The target is a Planctomycetia protein annotated as similar to a transcriptional regulator, or possibly one domain of it.

Target sequence: MTRKQRKPKRQTADRFAVLNAFVDFSLRELTRPDLAVWMVLYRDTRNGVAKTGQTDIAKRAGISERTVRRSIKRLSDIGLLLVVHRGGIRSGPSSYRVFPMSQARFESLP

Starting minibinder sequence: DDDSLSSKIEKLEELLLKSIGDDDVPQEVIVMLMGLVWITNAIEDGGDVSPDDVIKLAKKVKSMVKKLMKPGPDRDEILKVIDELIEKVEKL

This is the structural model for those sequences.
């Protein structure tokens, strides 16, 4: 009886490994405002990018705009958010990408 | 389309955002609900995600919600949506 070795599932294994790492990190490191801002941007993501004004984030997250800015900086500093395009009066709202883990941590997964 | 897996995920996301703003909901519940949303969306995106593993996680999250959230309409609504999510995933 010949036992055929199963090929590793790239995306399925990576997704549950990513989920486990996200849970562990978020329990330790993220504040409620951080989680709310991340979720608003996650929900707004279309084709990998969320284009959302900070006033709208604040309203939907139930926090002040100042708290939104603090969370955006903190999430960016730890690699869970990237400001893709900084907005302004003429350019519209900023654009963001959000991640369940930093690129460095993702590359270190087994 | 109100009865799709996608609509159940969106409802769970809405309830999750409400729960993030409620200090009485433990962080562990919040983070596990976020994980469930994220992995279930992977099915919708055509990812190679095992429906059986998603159901296993959903049942674990449901158990945590029962154990760690205060009884009340918010908990009941989350549990109902998780049950509906499981039902949709089982039919895949």
């Amino acid at each position: 009886m010949t036992r055929k070795q199963r090929k590793p599932k790239r995306q399925t294994a990576d997704r549950f490994a990513v989920l486990n790492a996200f849970v562990d990190f978020s329990l330790r490191e993220l504040t409620r405002p951080d989680l709310a801002v991340w979720m608003v941007l996650y929900r707004d993501t279309r084709n990998g990018v969320a284009k959302t004004g900070q006033t709208d984030i604040a309203k939907r997250a139930g926090i002040s705009e100042r708290t939104v800015r603090r969370s955006i900086k903190r999430l960016s500093d730890i690699g869970l958010l990237l400001v893709v395009h900084r907005g302004g009066i003429r350019s519209g709202p900023s654009s963001y990408r959000v991640f369940p883990m930093s690129q460095a941590r993702f590359e270190s997964l087994p | 389309d109100d009865d799709s897996l996608s609509s159940k995920i969106e409802k769970l996301e809405e309830l999750l955002l409400k729960s993030i703003g409620d200090d009485d909901v433990p962080q562990e519940v919040i983070v596990m609900l976020m994980g469930l949303v994220w992995i279930t969306n992977a099915i919708e995106d055509g990812g190679d995600v095992s429906p059986d593993d998603v159901i296993k996680l959903a049942k674990k999250v449901k158990s945590m919600v029962k154990k760690l959230m205060k009884p009340g309409p918010d908990r009941d609504e989350i549990l109902k949506v998780i049950d509906e999510l499981i039902e949709k995933v089982e039919k895949l």

All structures here are computer models, and the binding effects are predicted from them, not measured.

Binder Val31, in helix 2, rests against target Val23, Ser26 and Leu27. What does Val31Leu do?

Prediction: Binding is greatly reduced, and the model finds no reliable placement for the binder. Leucine is also hydrophobic, but its longer side chain may fit this spot poorly.

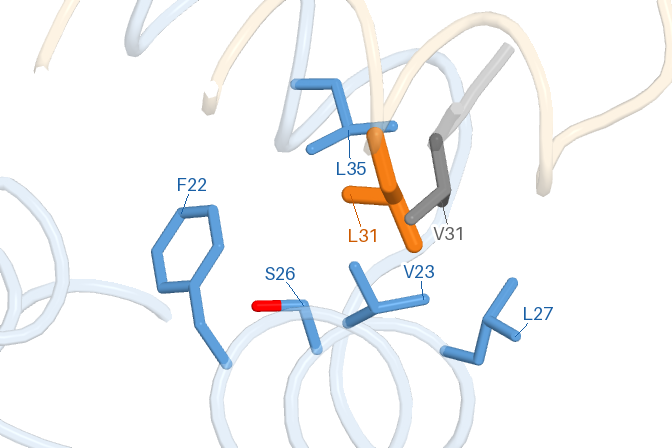
Val31Leu near target Val23, Ser26 and Leu27, with the old side chain gray, the new one orange and target residues blue. Each close-up shows one of several predicted models, with close polar atoms joined by dashes; the text counts only contacts that most of the models share.

Binder Gln27, in helix 2, hydrogen-bonds to target Arg32 and the backbone of Ser26 and Leu30, and contacts Leu27. How does Gln27Ile fare?

Prediction: The modelled interface deteriorates sharply, leaving the binding position uncertain. Isoleucine's side chain cannot form hydrogen bonds, which this site probably needs.

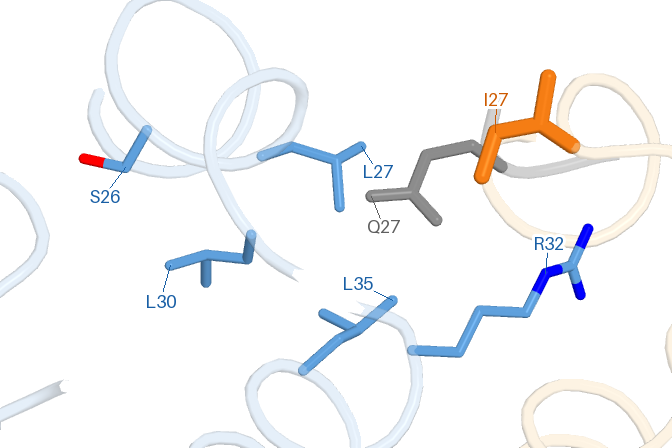
Gln27Ile near target Ser26, Leu27, Leu30 and Arg32.

Binder Met32, in helix 2, lies against target Val23. What follows from Met32Gln?

Prediction: The variant is predicted to bind far more weakly, with no dependable docking. A polar amide is likely a poor partner for valine.

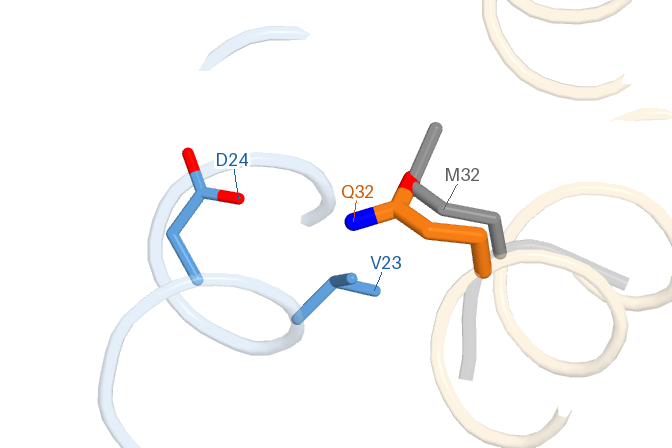
Met32Gln near target Val23 and Asp24.

Binder Gly21, in helix 1, has no lasting target contact, Gln27 bonds to the target backbone and Arg32, and Ile30, in helix 2, leans on target Arg32. What do Gly21Lys, Gln27Lys and Ile30Ala do together?

Prediction: The variant underperforms in silico. Lys21 reaches target Arg60 and Ala61, and Lys27 bonds to the backbone of target Leu27 and Leu30. Ala30 loses touch with Arg32, and binder Met34 with target Met39. Lost packing may outweigh the gains, but no single change can be blamed.

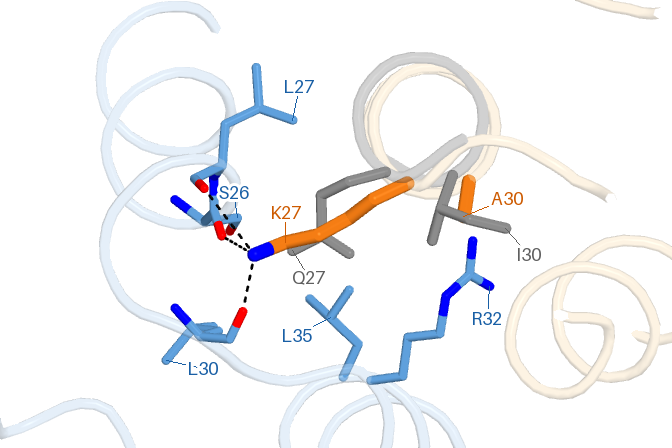
Gln27Lys and Ile30Ala near target Leu27, Leu30, Arg32 and Leu35.

Binder Asn41, in helix 2, hydrogen-bonds to target Tyr42. What is the effect of Asn41Val?

Prediction: Binding is much reduced, and the complex cannot be modelled with confidence. Valine probably leaves the tyrosine hydroxyl without a partner.

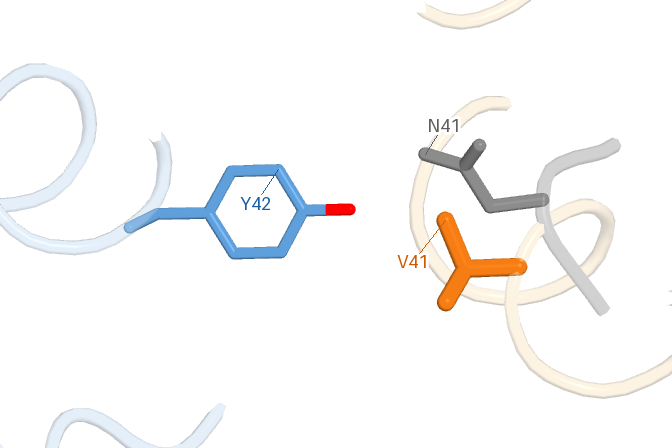
Asn41Val beside target Tyr42.

Binder Glu14 (helix 1) grazes target Arg43, Val37 (helix 2) grazes Tyr42, and Val49 (a loop) rests on Arg15. How do Glu14Pro, Val37Tyr and Val49Leu fare?

Prediction: The variant is predicted to bind far worse and has no clear placement. Proline may disrupt helix 1, or the larger side chains may crowd their neighbours.

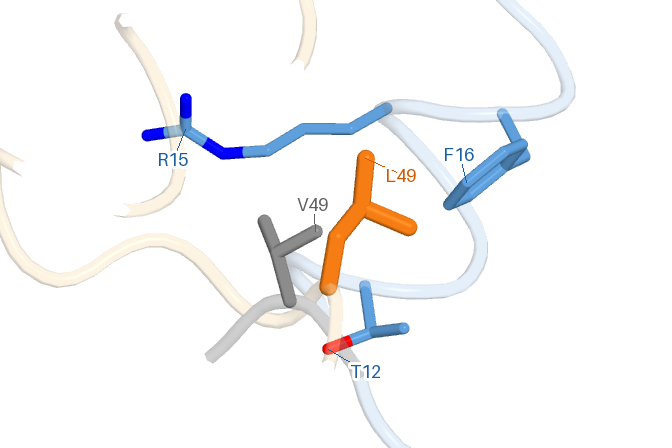
Val49Leu, overlaid on the earlier design's pose, near target Thr12, Arg15 and Phe16.

Binder Glu10 (helix 1) brushes target Arg43, Val31 meets Val23, Ser26 and Leu27, and Ile39 (helix 2) meets Arg15 and Phe16. What comes of Glu10Gly, Val31Ala and Ile39Val?

Prediction: The modelled interface deteriorates badly, and no trustworthy arrangement emerges. Every change shortens a side chain, so lost packing is a plausible shared cause.

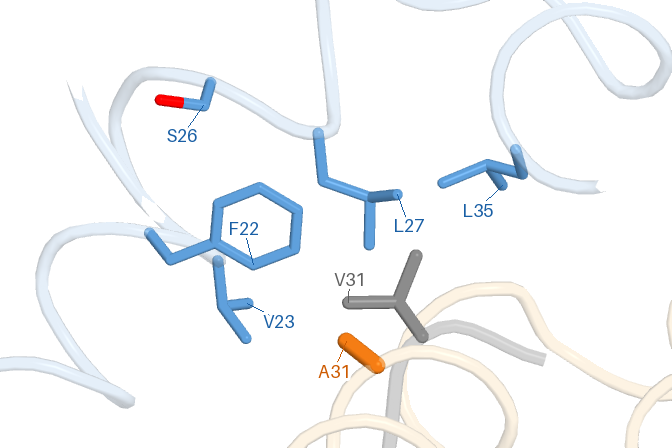
Val31Ala near target Val23, Ser26 and Leu27.

Binder Trp38, in helix 2, nestles among target Arg15, Val18, Leu19, Tyr42 and Pro100. What happens with Trp38Glu?

Prediction: Binding is greatly reduced, with no settled binding mode. Glutamate could pair with arginine, but it probably cannot replace a broad ring in this largely hydrophobic pocket.

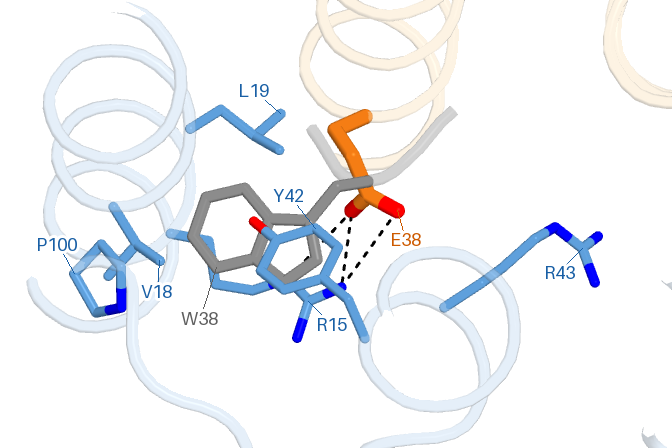
Trp38Glu among target Arg15, Val18, Leu19, Tyr42 and Pro100.

The backbone of binder Asp48, in a loop, hydrogen-bonds to target Thr12. What does Asp48Arg do?

Prediction: The variant is predicted to bind more weakly. Arg48 only skims target Thr12 and Arg15, and the bond is gone. A positive charge near this basic stretch of the target may push the loop away.

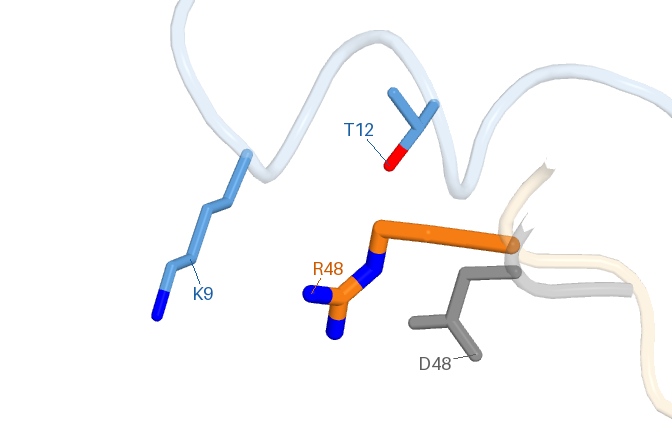
Asp48Arg near target Lys9 and Thr12.

Binder Glu28, in helix 2, lies against target Leu27. How does Glu28Asp compare?

Prediction: It underperforms heavily in silico, and its position on the target is uncertain. The charge is the same, so the likely causes are aspartate's shorter reach and lower helix propensity.

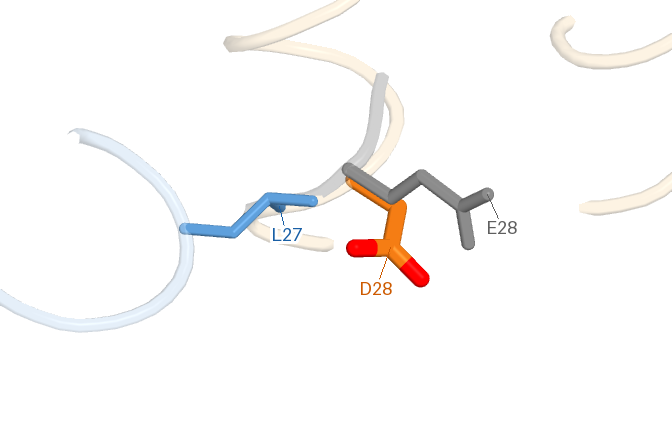
Glu28Asp, overlaid on the earlier design's pose, beside target Leu27.

In binder helix 1, Glu13 contacts target Met39 and forms a salt bridge with Arg43, while Ile20 meets Arg32, Leu35, Ala36 and Met39. Binder Leu57, in helix 3, touches target Leu19. What do Glu13Asp, Ile20Leu and Leu57Trp do?

Prediction: Binding is sharply reduced, and no credible complex forms in the model. A shortened acid, altered branching or a bulky ring could each be responsible.

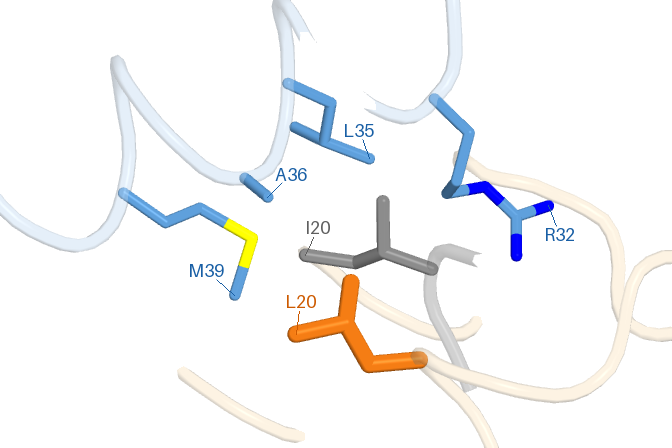
Ile20Leu near target Arg32, Leu35, Ala36 and Met39.

Binder Asp53, in helix 3, sits against target Phe16. What is the effect of Asp53Met?

Prediction: The variant is predicted to bind much worse. Met53 keeps the Phe16 contact and adds target Thr12, so the contacts do not explain the loss.

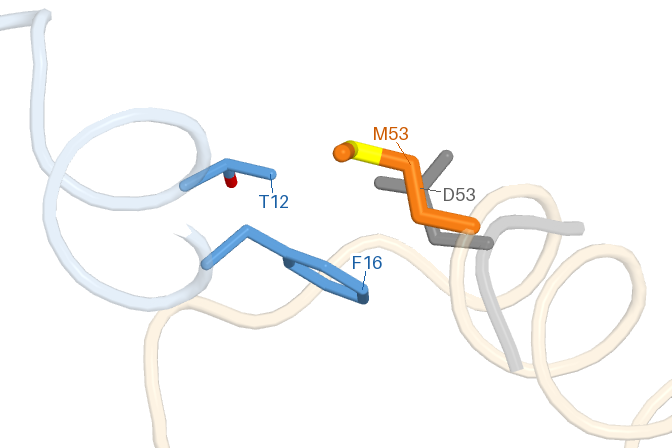
Asp53Met near target Thr12 and Phe16.

In binder helix 1, Glu10 brushes target Arg43, while Lys11 and Gly21 have no lasting target contact. How do Glu10Asp, Lys11Arg and Gly21Lys fare?

Prediction: Binding is improved, and this variant replaces the starting sequence as the best design so far. Asp10 forms a salt bridge with target Arg43 and also bonds to it through its own backbone. Lys21 bonds to the backbone of target Arg60 and contacts Ala61, while Arg11 stays off the interface. Holding the helix near both ends may help, though the credit cannot be divided.

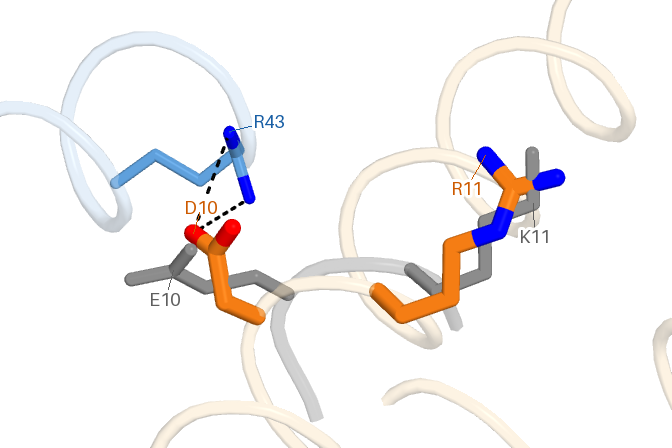
Glu10Asp and Lys11Arg with target Arg43.

Binder Asp22, in a loop, bonds through its backbone to target Arg32, Ile30 leans on the same arginine, and Glu44 (helix 2) has no regular partner. What follows from Asp22Phe, Ile30Met and Glu44Gly?

Prediction: The modelled interface deteriorates severely against the best design so far, with no reliable docking. The changes may disturb the fit around Arg32 or loosen helix 2.

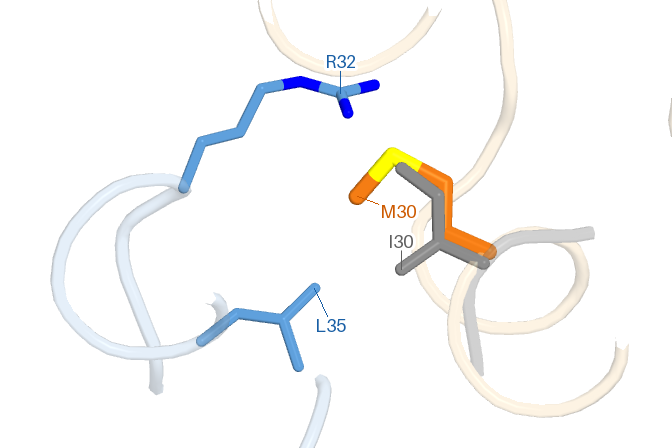
Ile30Met near target Arg32 and Leu35.

The backbone of binder Val25, in a loop, also bonds to target Arg32. Binder Glu44 is off the interface, and Leu57 now just grazes target Phe16 and Leu19. What do Val25Leu, Glu44Gly and Leu57Pro do?

Prediction: The variant is predicted to bind far more weakly and cannot be placed with confidence. Glycine and proline both tend to destabilize helices, so the binder's fold may suffer.

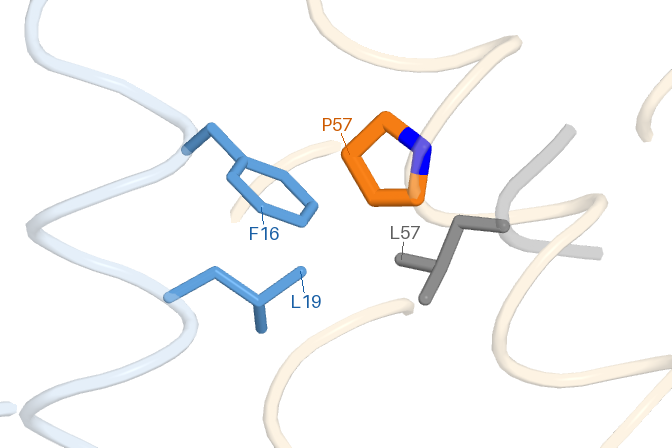
Leu57Pro near target Phe16 and Leu19.

Binder Gln27 bonds to target Arg32 and the backbone of Ser26 and Leu30. What does Gln27Lys alone do to the best design so far?

Prediction: The variant outperforms it in silico, and Lys27 is carried forward. The lysine gives up the Arg32 bond but bonds to the backbone of target Ser26, Leu27 and Leu30, and lies along Leu27 and Leu35. Its amine probably suits the carbonyls exposed where that target helix ends. The backbone of binder Ser19 also gains a bond to Arg32. The earlier loss with Lys21 and Lys27 may therefore reflect Ile30Ala, although that variant also lacked Asp10 and Arg11.

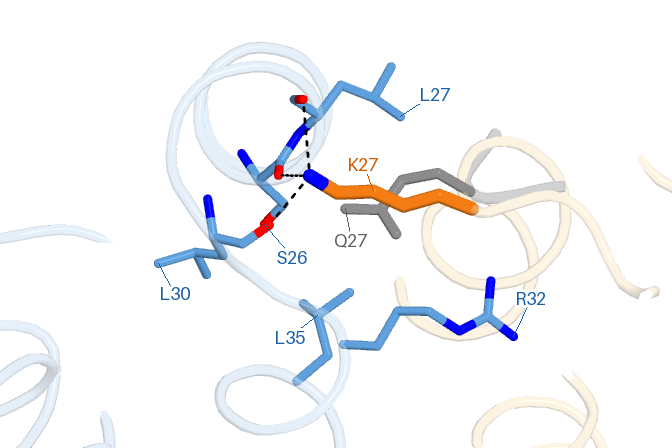
Gln27Lys near target Ser26, Leu27, Leu30 and Leu35.

Binder Val31 meets target Val23, Ser26 and Leu27, Met32 meets Val23, and Lys56 (helix 3) has no lasting contact. How do Val31Leu, Met32Tyr and Lys56Glu fare?

Prediction: Binding is greatly reduced. Leu31 adds target Phe22 and Leu35, Tyr32 adds Phe16, Leu19 and a hydrogen bond to Asn20, and Glu56 bonds to Thr12. However, the binder shifts, parting its Lys27 from target Ser26 and its Trp38 from target Arg15. The added bulk may displace existing contacts.

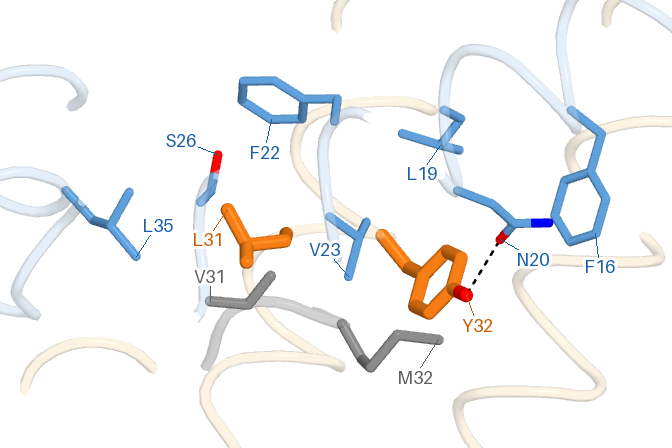
Val31Leu and Met32Tyr near target Phe16, Leu19, Asn20, Phe22 and Val23.

Binder Ser19, in helix 1, bonds through its backbone to target Arg32, Val31 sits by target Val23, Ser26 and Leu27, and Lys56 is free. What comes of Ser19Ala, Val31Leu and Lys56Glu?

Prediction: The variant is predicted to bind far worse. Ala19 only brushes Arg32, and Glu56 finds no steady partner. Leu31 again reaches target Phe22 and Leu35, while binder Met32 loses target Val23. Leu31 is the main suspect, since it was costly alone in the starting design.

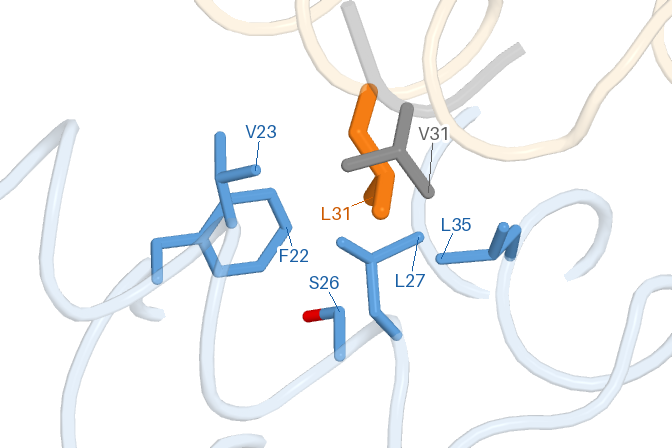
Val31Leu near target Phe22, Val23, Ser26, Leu27 and Leu35.

Binder Ser19 has its backbone bond to target Arg32. What does Ser19Ala do by itself?

Prediction: Binding is essentially unchanged, and the best design so far keeps its serine. Ala19 makes the same bond, which presumably needs no hydroxyl. This points to Val31Leu, Lys56Glu or the combination as the cause of the previous loss.

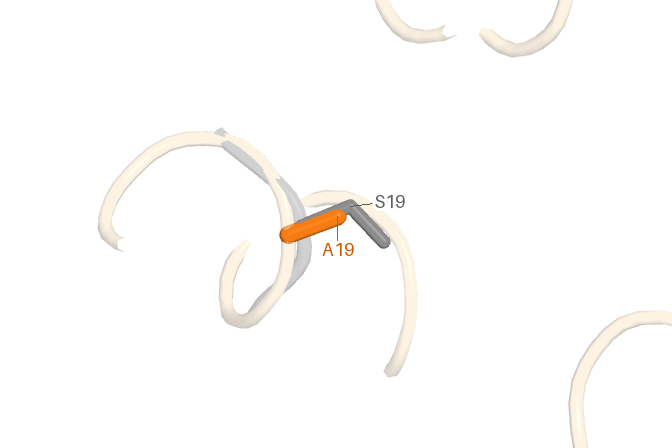
Ser19Ala, with no target residue close enough to be drawn.

The best design overall carries Glu10Asp, Lys11Arg, Gly21Lys and Gln27Lys. It has a confidently modelled interface and is predicted to bind far better than the starting design.

Final sequence: DDDSLSSKIDRLEELLLKSIKDDDVPKEVIVMLMGLVWITNAIEDGGDVSPDDVIKLAKKVKSMVKKLMKPGPDRDEILKVIDELIEKVEKL

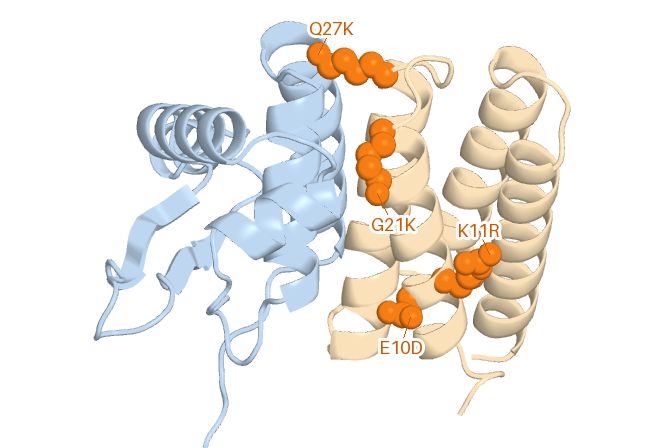
The final complex, with the target pale blue, the binder pale orange and the changed side chains as orange spheres.

For this target, the predictions favor a closely fitted, largely hydrophobic face on binder helix 2. That means a broad aromatic ring at 38 by target Leu19 and Tyr42, a compact valine at 31, and nonpolar packing at 32 against target Val23. Binder Met34 and Ile39 complete this face, though neither was changed alone.

Around it, the predictions favor lysine at 27 for the target's backbone carbonyls, a hydrogen-bonding side chain at 41 for target Tyr42, glutamate at 28, and aspartate at 48 and 53. The best model also pairs binder Asp10 and Glu13 with target Arg43, sets Lys21 against target Ala61, and surrounds target Arg32 with the backbone of binder residues 19, 20, 22 and 25. Position 19 accepts serine or alanine.

The predictions argue against leucine at 31, glutamine at 32, glutamate at 38, nonpolar replacements at 27, 41 or 53, and arginine at 48. Proline or glycine introduced into helices appeared only in combinations, all of which fared poorly. Extra contacts alone do not ensure better predicted binding, especially when they displace existing ones.